A minibinder on the helical face of a Microbacterium topoisomerase

The surface covered by this binder was largely helical, a strip of nonpolar side chains bordered by charged and polar ones. It belonged to an ATP-hydrolyzing DNA topoisomerase from Microbacterium, of which the sequence used may be a single domain. All structures and binding outcomes here were predicted by computer, and none came from an experiment.

Target sequence: MSDLLDSLRMRREILLAYVTVLDRAEELLRVCAAAIGEATEARLAVEDTFGLSPVAADAVLALQVRRFTPTSLEQIRQELVDVDRQLVEAEIA

Starting minibinder, 65 residues: SAERAEYEETLRKLENFLRDLEETRAGRRAGDPAAAAVPISDPVLEMLIPTAKDLIGIYRRRLAQ

In silico complex, binder last:
């Protein structure tokens, strides 16, 4: 019944995470380089540094950075605005 | 456990997310006007499908342990 809302929220979480960390890409690299040991430590550091949920931090750590150009990041920002509008409309309905 | 229940909830949401994305892509390839009307651009759609697959793999491995 709420599958559309869940899908919109998931899209928002991932896109927002990407915009947030790619705006501060040097900090992401430092956080990841400083994480010693297991992937759980890197995820927790990313969560804490960027204020991300666990699934959003997992998405960031799975990110293939070379796929993101300045044009791609701009398009992600526009999609994020549109997703926010869709969520407002769905919650009013 | 609470952690395991959270992983299961996240996995279900990710599976629904991927299904919605793949249905949109398949519909656009088939020329379905309903899929064309979904408000997501093709570049973002093609970026999110592999992202969702990667995340599903992560959560499935966590639940198998």
């Amino acid at each position: 019944m709420s599958d559309l809302l869940d899908s919109l929220r998931m899209r928002r979480e991932i896109l927002l995470a990407y915009v947030t960390v790619l705006d501060r890409a040097e900090e992401l690299l430092r956080v990841c380089a400083a994480a010693i040991g297991e992937a759980t430590e890197a995820r927790l550091a990313v969560e804490d540094t960027f204020g991300l949920s666990p699934v959003a931090a997992d998405a960031v750590l799975a990110l293939q950075v070379r796929r993101f150009t300045p044009t791609s990041l701009e398009q992600i920002r526009q999609e994020l605005v549109d997703v926010d509008r869709q969520l407002v409309e769905a919650e009013i309905a | 456990s609470a952690e395991r229940a959270e992983y299961e909830e996240t996995l279900r949401k990710l599976e629904n997310f991927l299904r919605d994305l793949e249905e949109t892509r398949a519909g656009r390839r088939a020329g379905d006007p309903a899929a064309a009307a979904v408000p997501i651009s093709d570049p973002v759609l093609e970026m999110l499908i592999p992202t969702a697959k990667d995340l599903i793999g992560i959560y499935r491995r966590r639940l198998a342990q």

In the binder's first helix, T10 and L14 rested on target V55, and F17 lay among target S7, M10, R11 and I14. A loop brought binder S41 to target E79, and the third helix ran past target Y18 toward D58. Each design was made from the current lead, the best design up to that point, and compared with it.

The first design combined N16V and M47D and gave a predicted gain. In the first helix, valine settled against target D3, which asparagine had only grazed. In the third, methionine had lain on target Y18, F68 and I76, whereas aspartate formed a salt bridge with target R67. The charge pair was a plausible source of the gain, although neither substitution was tried alone. Both were carried forward.

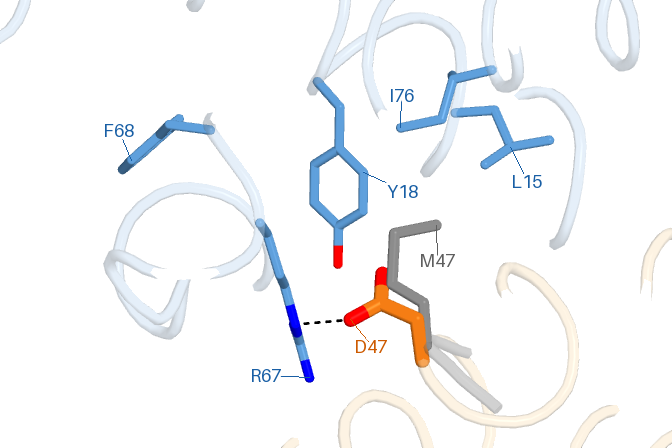
M47D near target Y18, R67, F68 and I76, with the old side chain in gray, the new one in orange and target residues in blue. These views use one predicted model apiece and draw its polar contacts as dashes; some don't hold up in repeat predictions, and the text doesn't count them.

R62M brought a large predicted loss. The arginine, late in the third helix, had formed a salt bridge with target D58 while sitting near the like charge of target R43. With methionine the binder could not be placed reliably, suggesting that the bridge was worth more than relief from the repulsion.

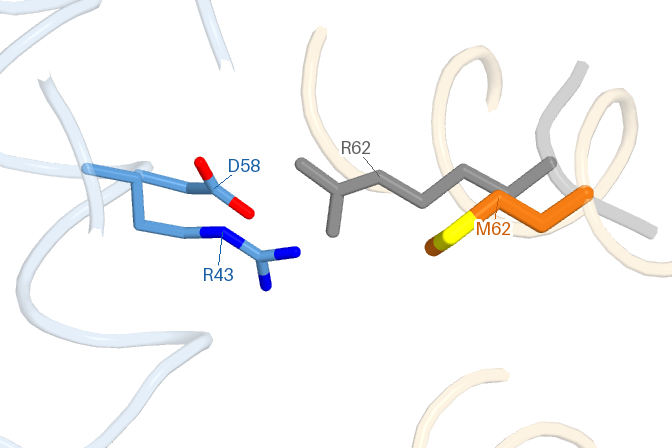
R62M beside target R43 and D58.

With T51L, in the middle of the third helix, the result was a predicted loss. Threonine's hydrogen bond to target Y18 gave way to leucine packing against target I14, Y18 and A59. Binder D54 gained a salt bridge to target R66, but binder D47 lost its bridge to R67. The bulkier side chain may have fitted awkwardly against the tyrosine.

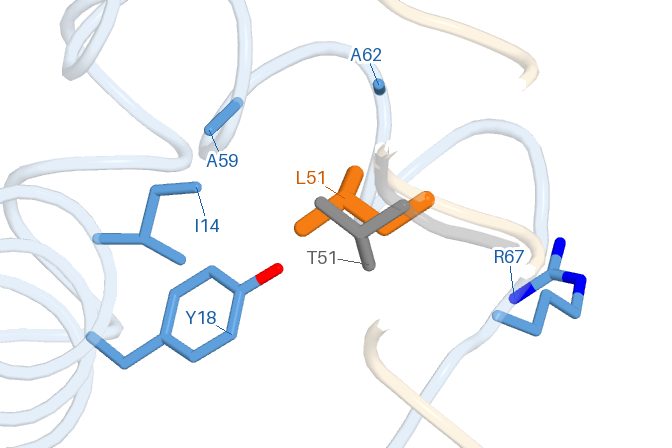
T51L among target I14, Y18, A59, A62 and R67.

R19Y left predicted binding about unchanged and was not kept. This first-helix arginine had paired with target D3, and tyrosine found no lasting contact, so that salt bridge apparently contributed little.

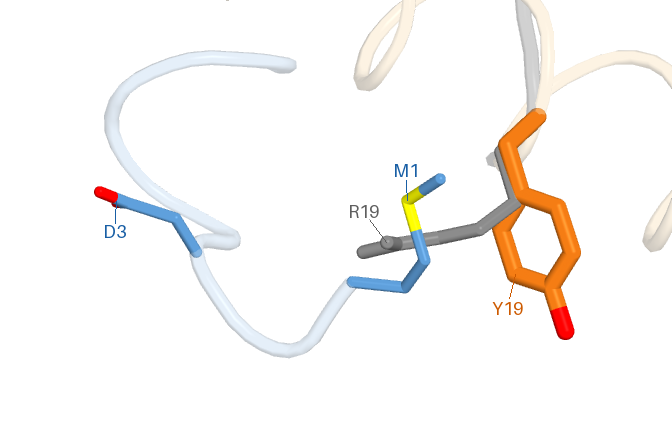
R19Y near target M1 and D3.

Pairing V44S with Y59M in the third helix led to a predicted loss. Serine scarcely reached target E79, on which valine had rested. Methionine gave up tyrosine's packing on target V55 and D58 and its hydrogen bond to D58. Either weakened contact could have been responsible.

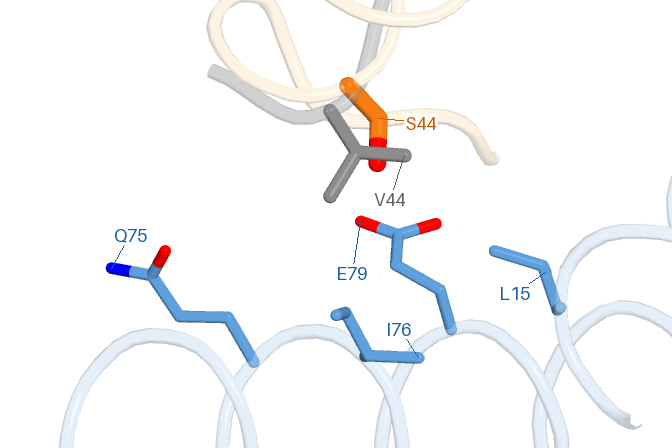
V44S with target L15, Q75, I76 and E79.

A large predicted loss followed D47F. Phenylalanine could not replace the carboxylate that paired with target R67, and no dependable model of the complex emerged. Although the position had begun as a nonpolar methionine, it appeared better served by a negative charge than by an aromatic ring.

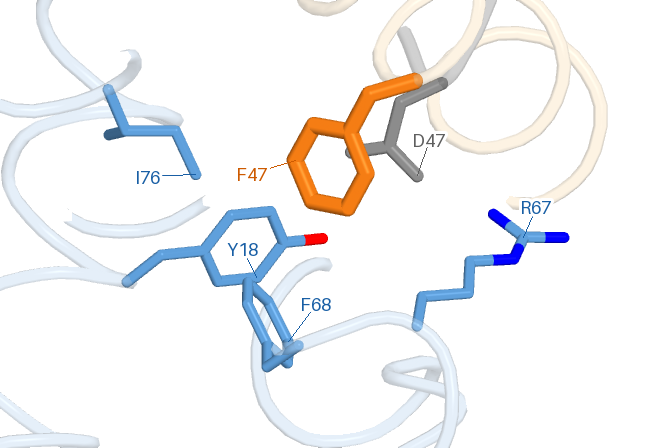
D47F among target Y18, R67, F68 and I76.

P43D produced a predicted gain and entered the current lead. At the start of the third helix, both proline and aspartate merely brushed target Q75, and binder L55 lost its contact with target V55. These contacts did not explain the improvement.

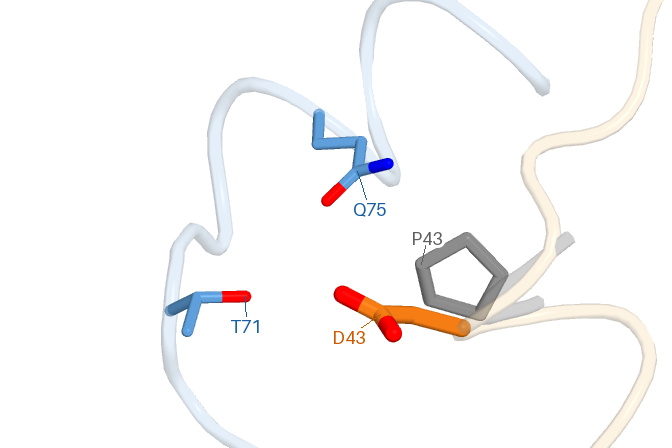
P43D near target T71 and Q75.

The neighboring substitution V44I also gave a predicted gain and was retained. Isoleucine, one carbon larger, kept valine's contact with target E79 and extended to Q75. The added packing seemingly outweighed the disappearance of the hydrogen bond between binder T51 and target Y18.

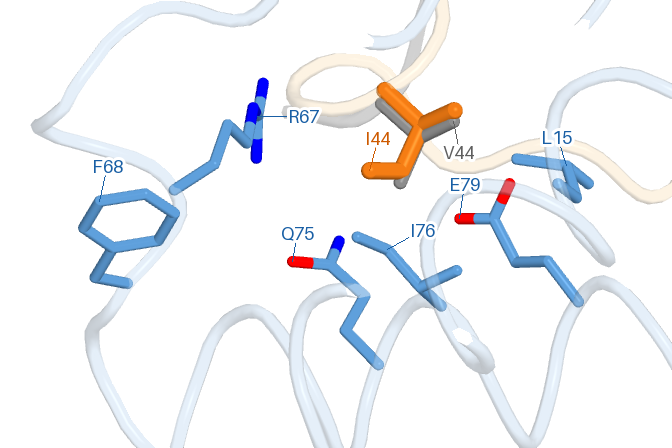
V44I with target L15, Q75, I76 and E79.

Together, V16M, F17M and D47P caused a large predicted loss. In the current lead, V16 had touched target D3, F17 had covered target S7, M10, R11 and I14, and D47 had by now bridged both target R66 and R67. The new design had no trustworthy bound arrangement. Proline removed a charge and may have distorted the helix, but its effect could not be separated from those of the methionines.

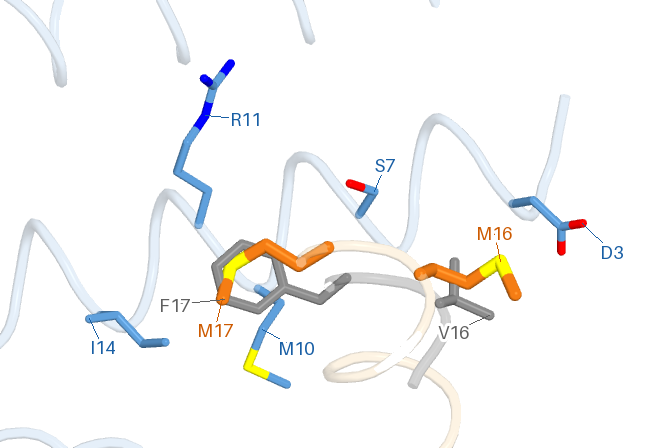
F17M and V16M against target D3, S7, M10, R11 and I14.

The design carrying V16S and F17W showed a large predicted loss as well. Serine exchanged valine's packing on target D3 for a hydrogen bond to that residue's backbone, while tryptophan met the same target residues as phenylalanine. The contacts hardly accounted for so great a loss, though the larger ring may have fitted poorly or the valine's nonpolar surface may have been missed.

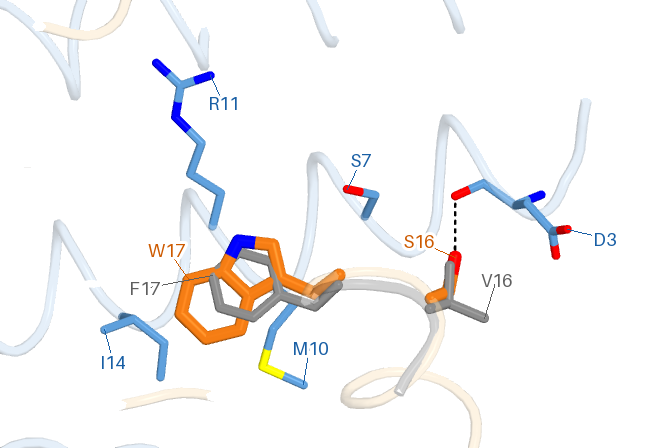
F17W and V16S against target D3, S7, M10, R11 and I14.

In the loop, S41N was essentially neutral for predicted binding, and serine stayed. Asparagine lost the side-chain hydrogen bonds to target Q75 and E79 but preserved the backbone bond to E79. Hydrogen bonds reappeared from the backbone of binder P39 to target R11 and from binder T51 to target Y18, perhaps in compensation.

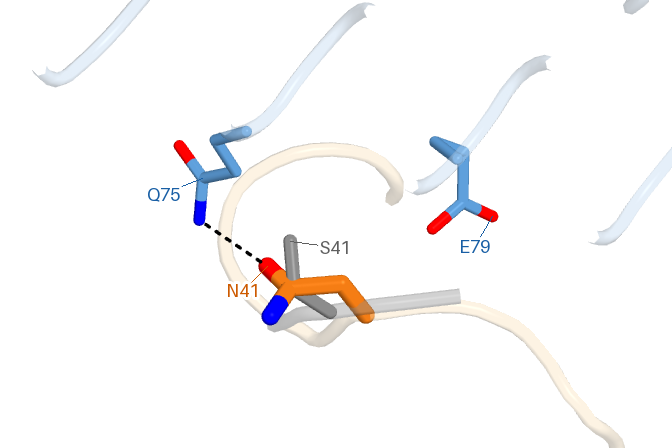
S41N beside target Q75 and E79.

Combining T10M, F17D and Y59V resulted in a large predicted loss. Binder T10 and Y59 had both rested on target V55, with Y59 also hydrogen bonding to target D58, and the new binder's placement was too uncertain to assign contacts. Putting a carboxylate where phenylalanine had covered target M10 and I14 was probably costly, but all three substitutions may have contributed.

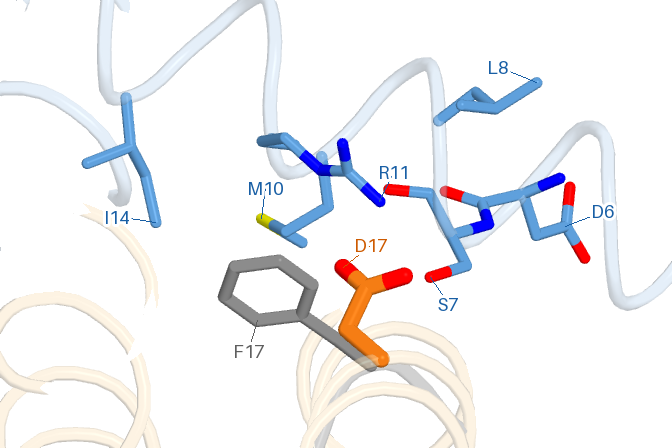
F17D, laid onto the earlier design's pose, near target S7, M10, R11 and I14.

T51L was tried again on the newer lead and again gave a predicted loss. Leucine contacted target I14, Y18 and A59 as before. This time threonine had been only in glancing contact with Y18, so a broken hydrogen bond could not explain both losses.

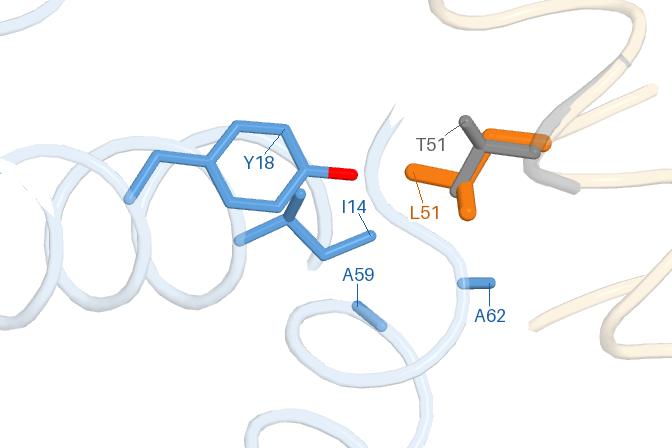
T51L with target I14, Y18, A59 and A62.

For R12E, I44L and R62I together, the outcome was a large predicted loss. Binder R12 had formed a salt bridge with target D6, binder R62 another with target D58, and binder I44 had lain against target Q75 and E79. The altered complex could not be modelled with any certainty. Removing both positive charges opposite acidic residues was a likely cause, in keeping with R62M, though leucine's different branching may also have mattered.

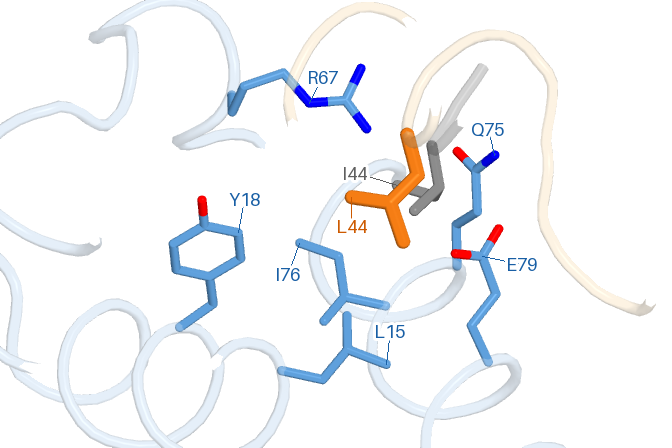
I44L among target L15, Y18, R67, Q75, I76 and E79.

A design joining T24I, T51L and D54Y yielded a predicted gain, and all three passed into the current lead. In the first helix, isoleucine just reached target R11, where threonine had made no stable contact. In the third, tyrosine lay against target A62, which aspartate had only skimmed, and leucine touched target I14 and A59 but not Y18. A small alanine leaves room for a ring to lie over a helix, and the accompanying substitutions may have eased the leucine's fit or simply outweighed its cost. The result did not show that leucine itself had become helpful.

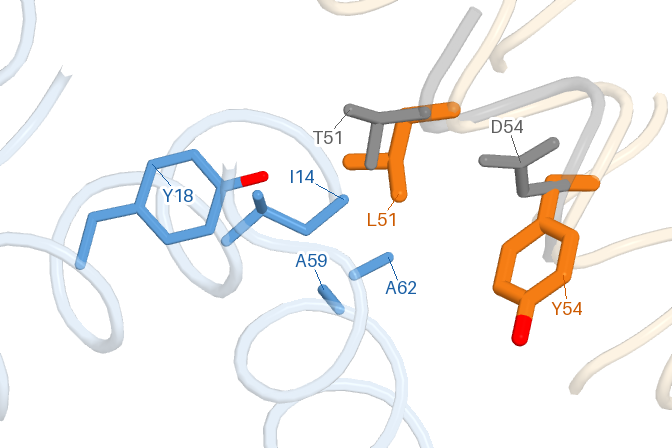
T51L and D54Y with target I14, Y18, A59 and A62.

V16L came out as a predicted loss. Leucine rested on target D3 as valine had, but the adjacent binder F17 lost contact with target S7. The longer side chain may have disturbed the seating of the first helix.

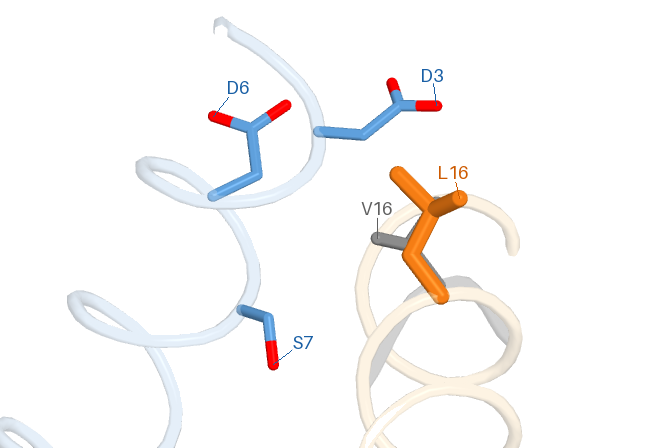
V16L near target D3, D6 and S7.

At the same position, V16Y also registered a predicted loss. Tyrosine spread from target D3 to S7, and binder K13 and D43 picked up contacts with target D6 and Q75, respectively. However, binder E9 came near the like charge of target D6, binder R19 lost its bridge to target D3, and binder I44 slipped off target Q75. Extra bulk here again seemed to unsettle other contacts.

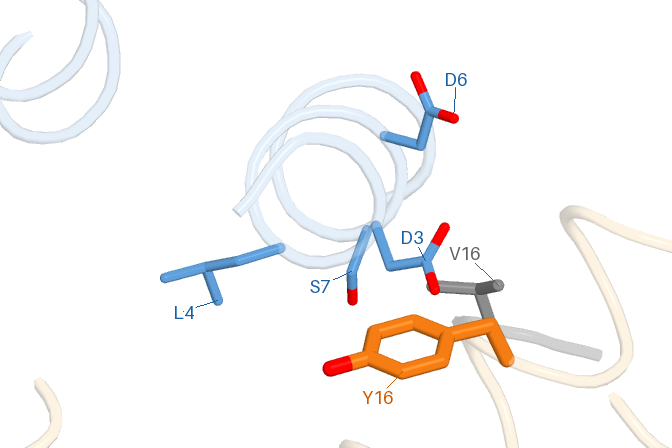
V16Y near target D3, L4, D6 and S7.

In the third helix, L55S led to a large predicted loss. Leucine had covered target D58 and A59, whereas serine only grazed target V55. Some packing appeared elsewhere, but binder T10 left target V55 and binder D43 lost a salt bridge that it had by then formed with target R66. The small polar side chain probably left a gap in the interface.

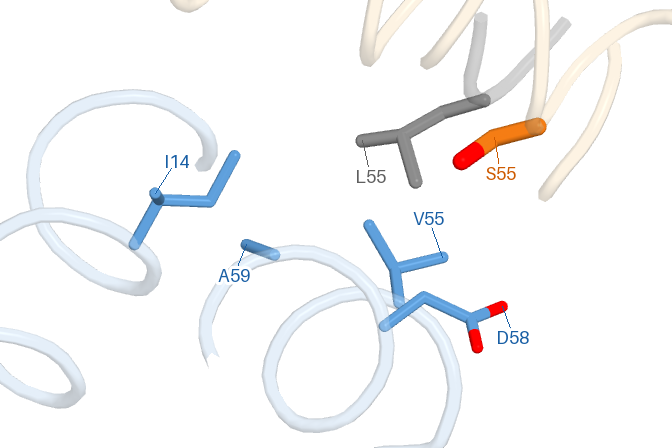
L55S among target I14, V55, D58 and A59.

The combination of S41D, D47G and R62Q gave a large predicted loss. Aspartate in the loop kept the hydrogen bond to target Q75 and the backbone bond to E79, but not serine's side-chain bond to E79. Glycine surrendered the salt bridges to target R66 and R67, which binder D43 also lost, and glutamine gave up the bridge to target D58. The missing charge pairs were the likeliest explanation, in line with the earlier single substitutions at positions 47 and 62.

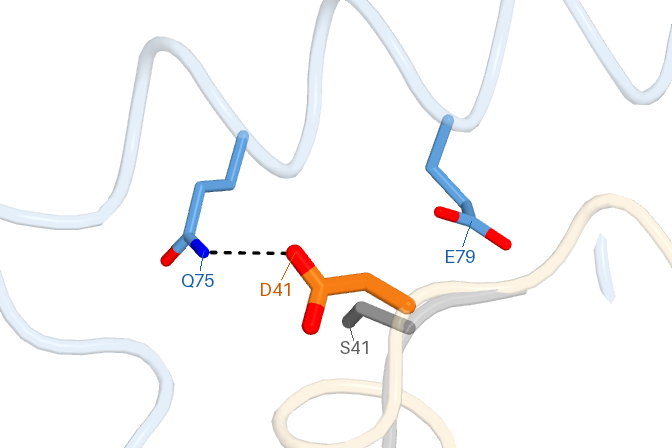
S41D beside target Q75 and E79.

The best design overall carried N16V, T24I, P43D, V44I, M47D, T51L and D54Y. It showed a large predicted gain over the starting binder, and its interface was modelled with confidence.

Final sequence: SAERAEYEETLRKLEVFLRDLEEIRAGRRAGDPAAAAVPISDDILEDLIPLAKYLIGIYRRRLAQ

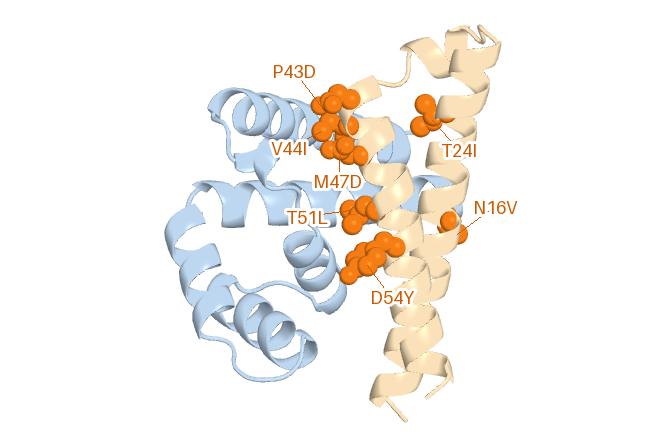
The final complex, with the target in pale blue, the binder in pale orange and the side chains that differ from the start as orange spheres.

On this target, the predictions favored a nonpolar center flanked by complementary charges. At the center, binder F17 covered target M10 and I14, and binder L55 covered target D58 and A59, with binder Y59 reaching target V55 and D58 alongside. The best-supported charges were aspartate at binder position 47, facing target R66 and R67, and arginine at 62, facing target D58. Aspartate at 43 was also favored and eventually joined the same pair of arginines. Among the side chains tried, valine suited position 16 and isoleucine suited 44, while binder I24, L51 and Y54 were supported only as a set. Positions 19 and 41 each tolerated a substitution.

The predictions argued against removing the charges at 47 or 62, shrinking 55 to a polar residue, enlarging 16, or introducing leucine at 51 alone. Every design that replaced binder F17 or Y59 also showed a predicted loss, although each carried other substitutions as well.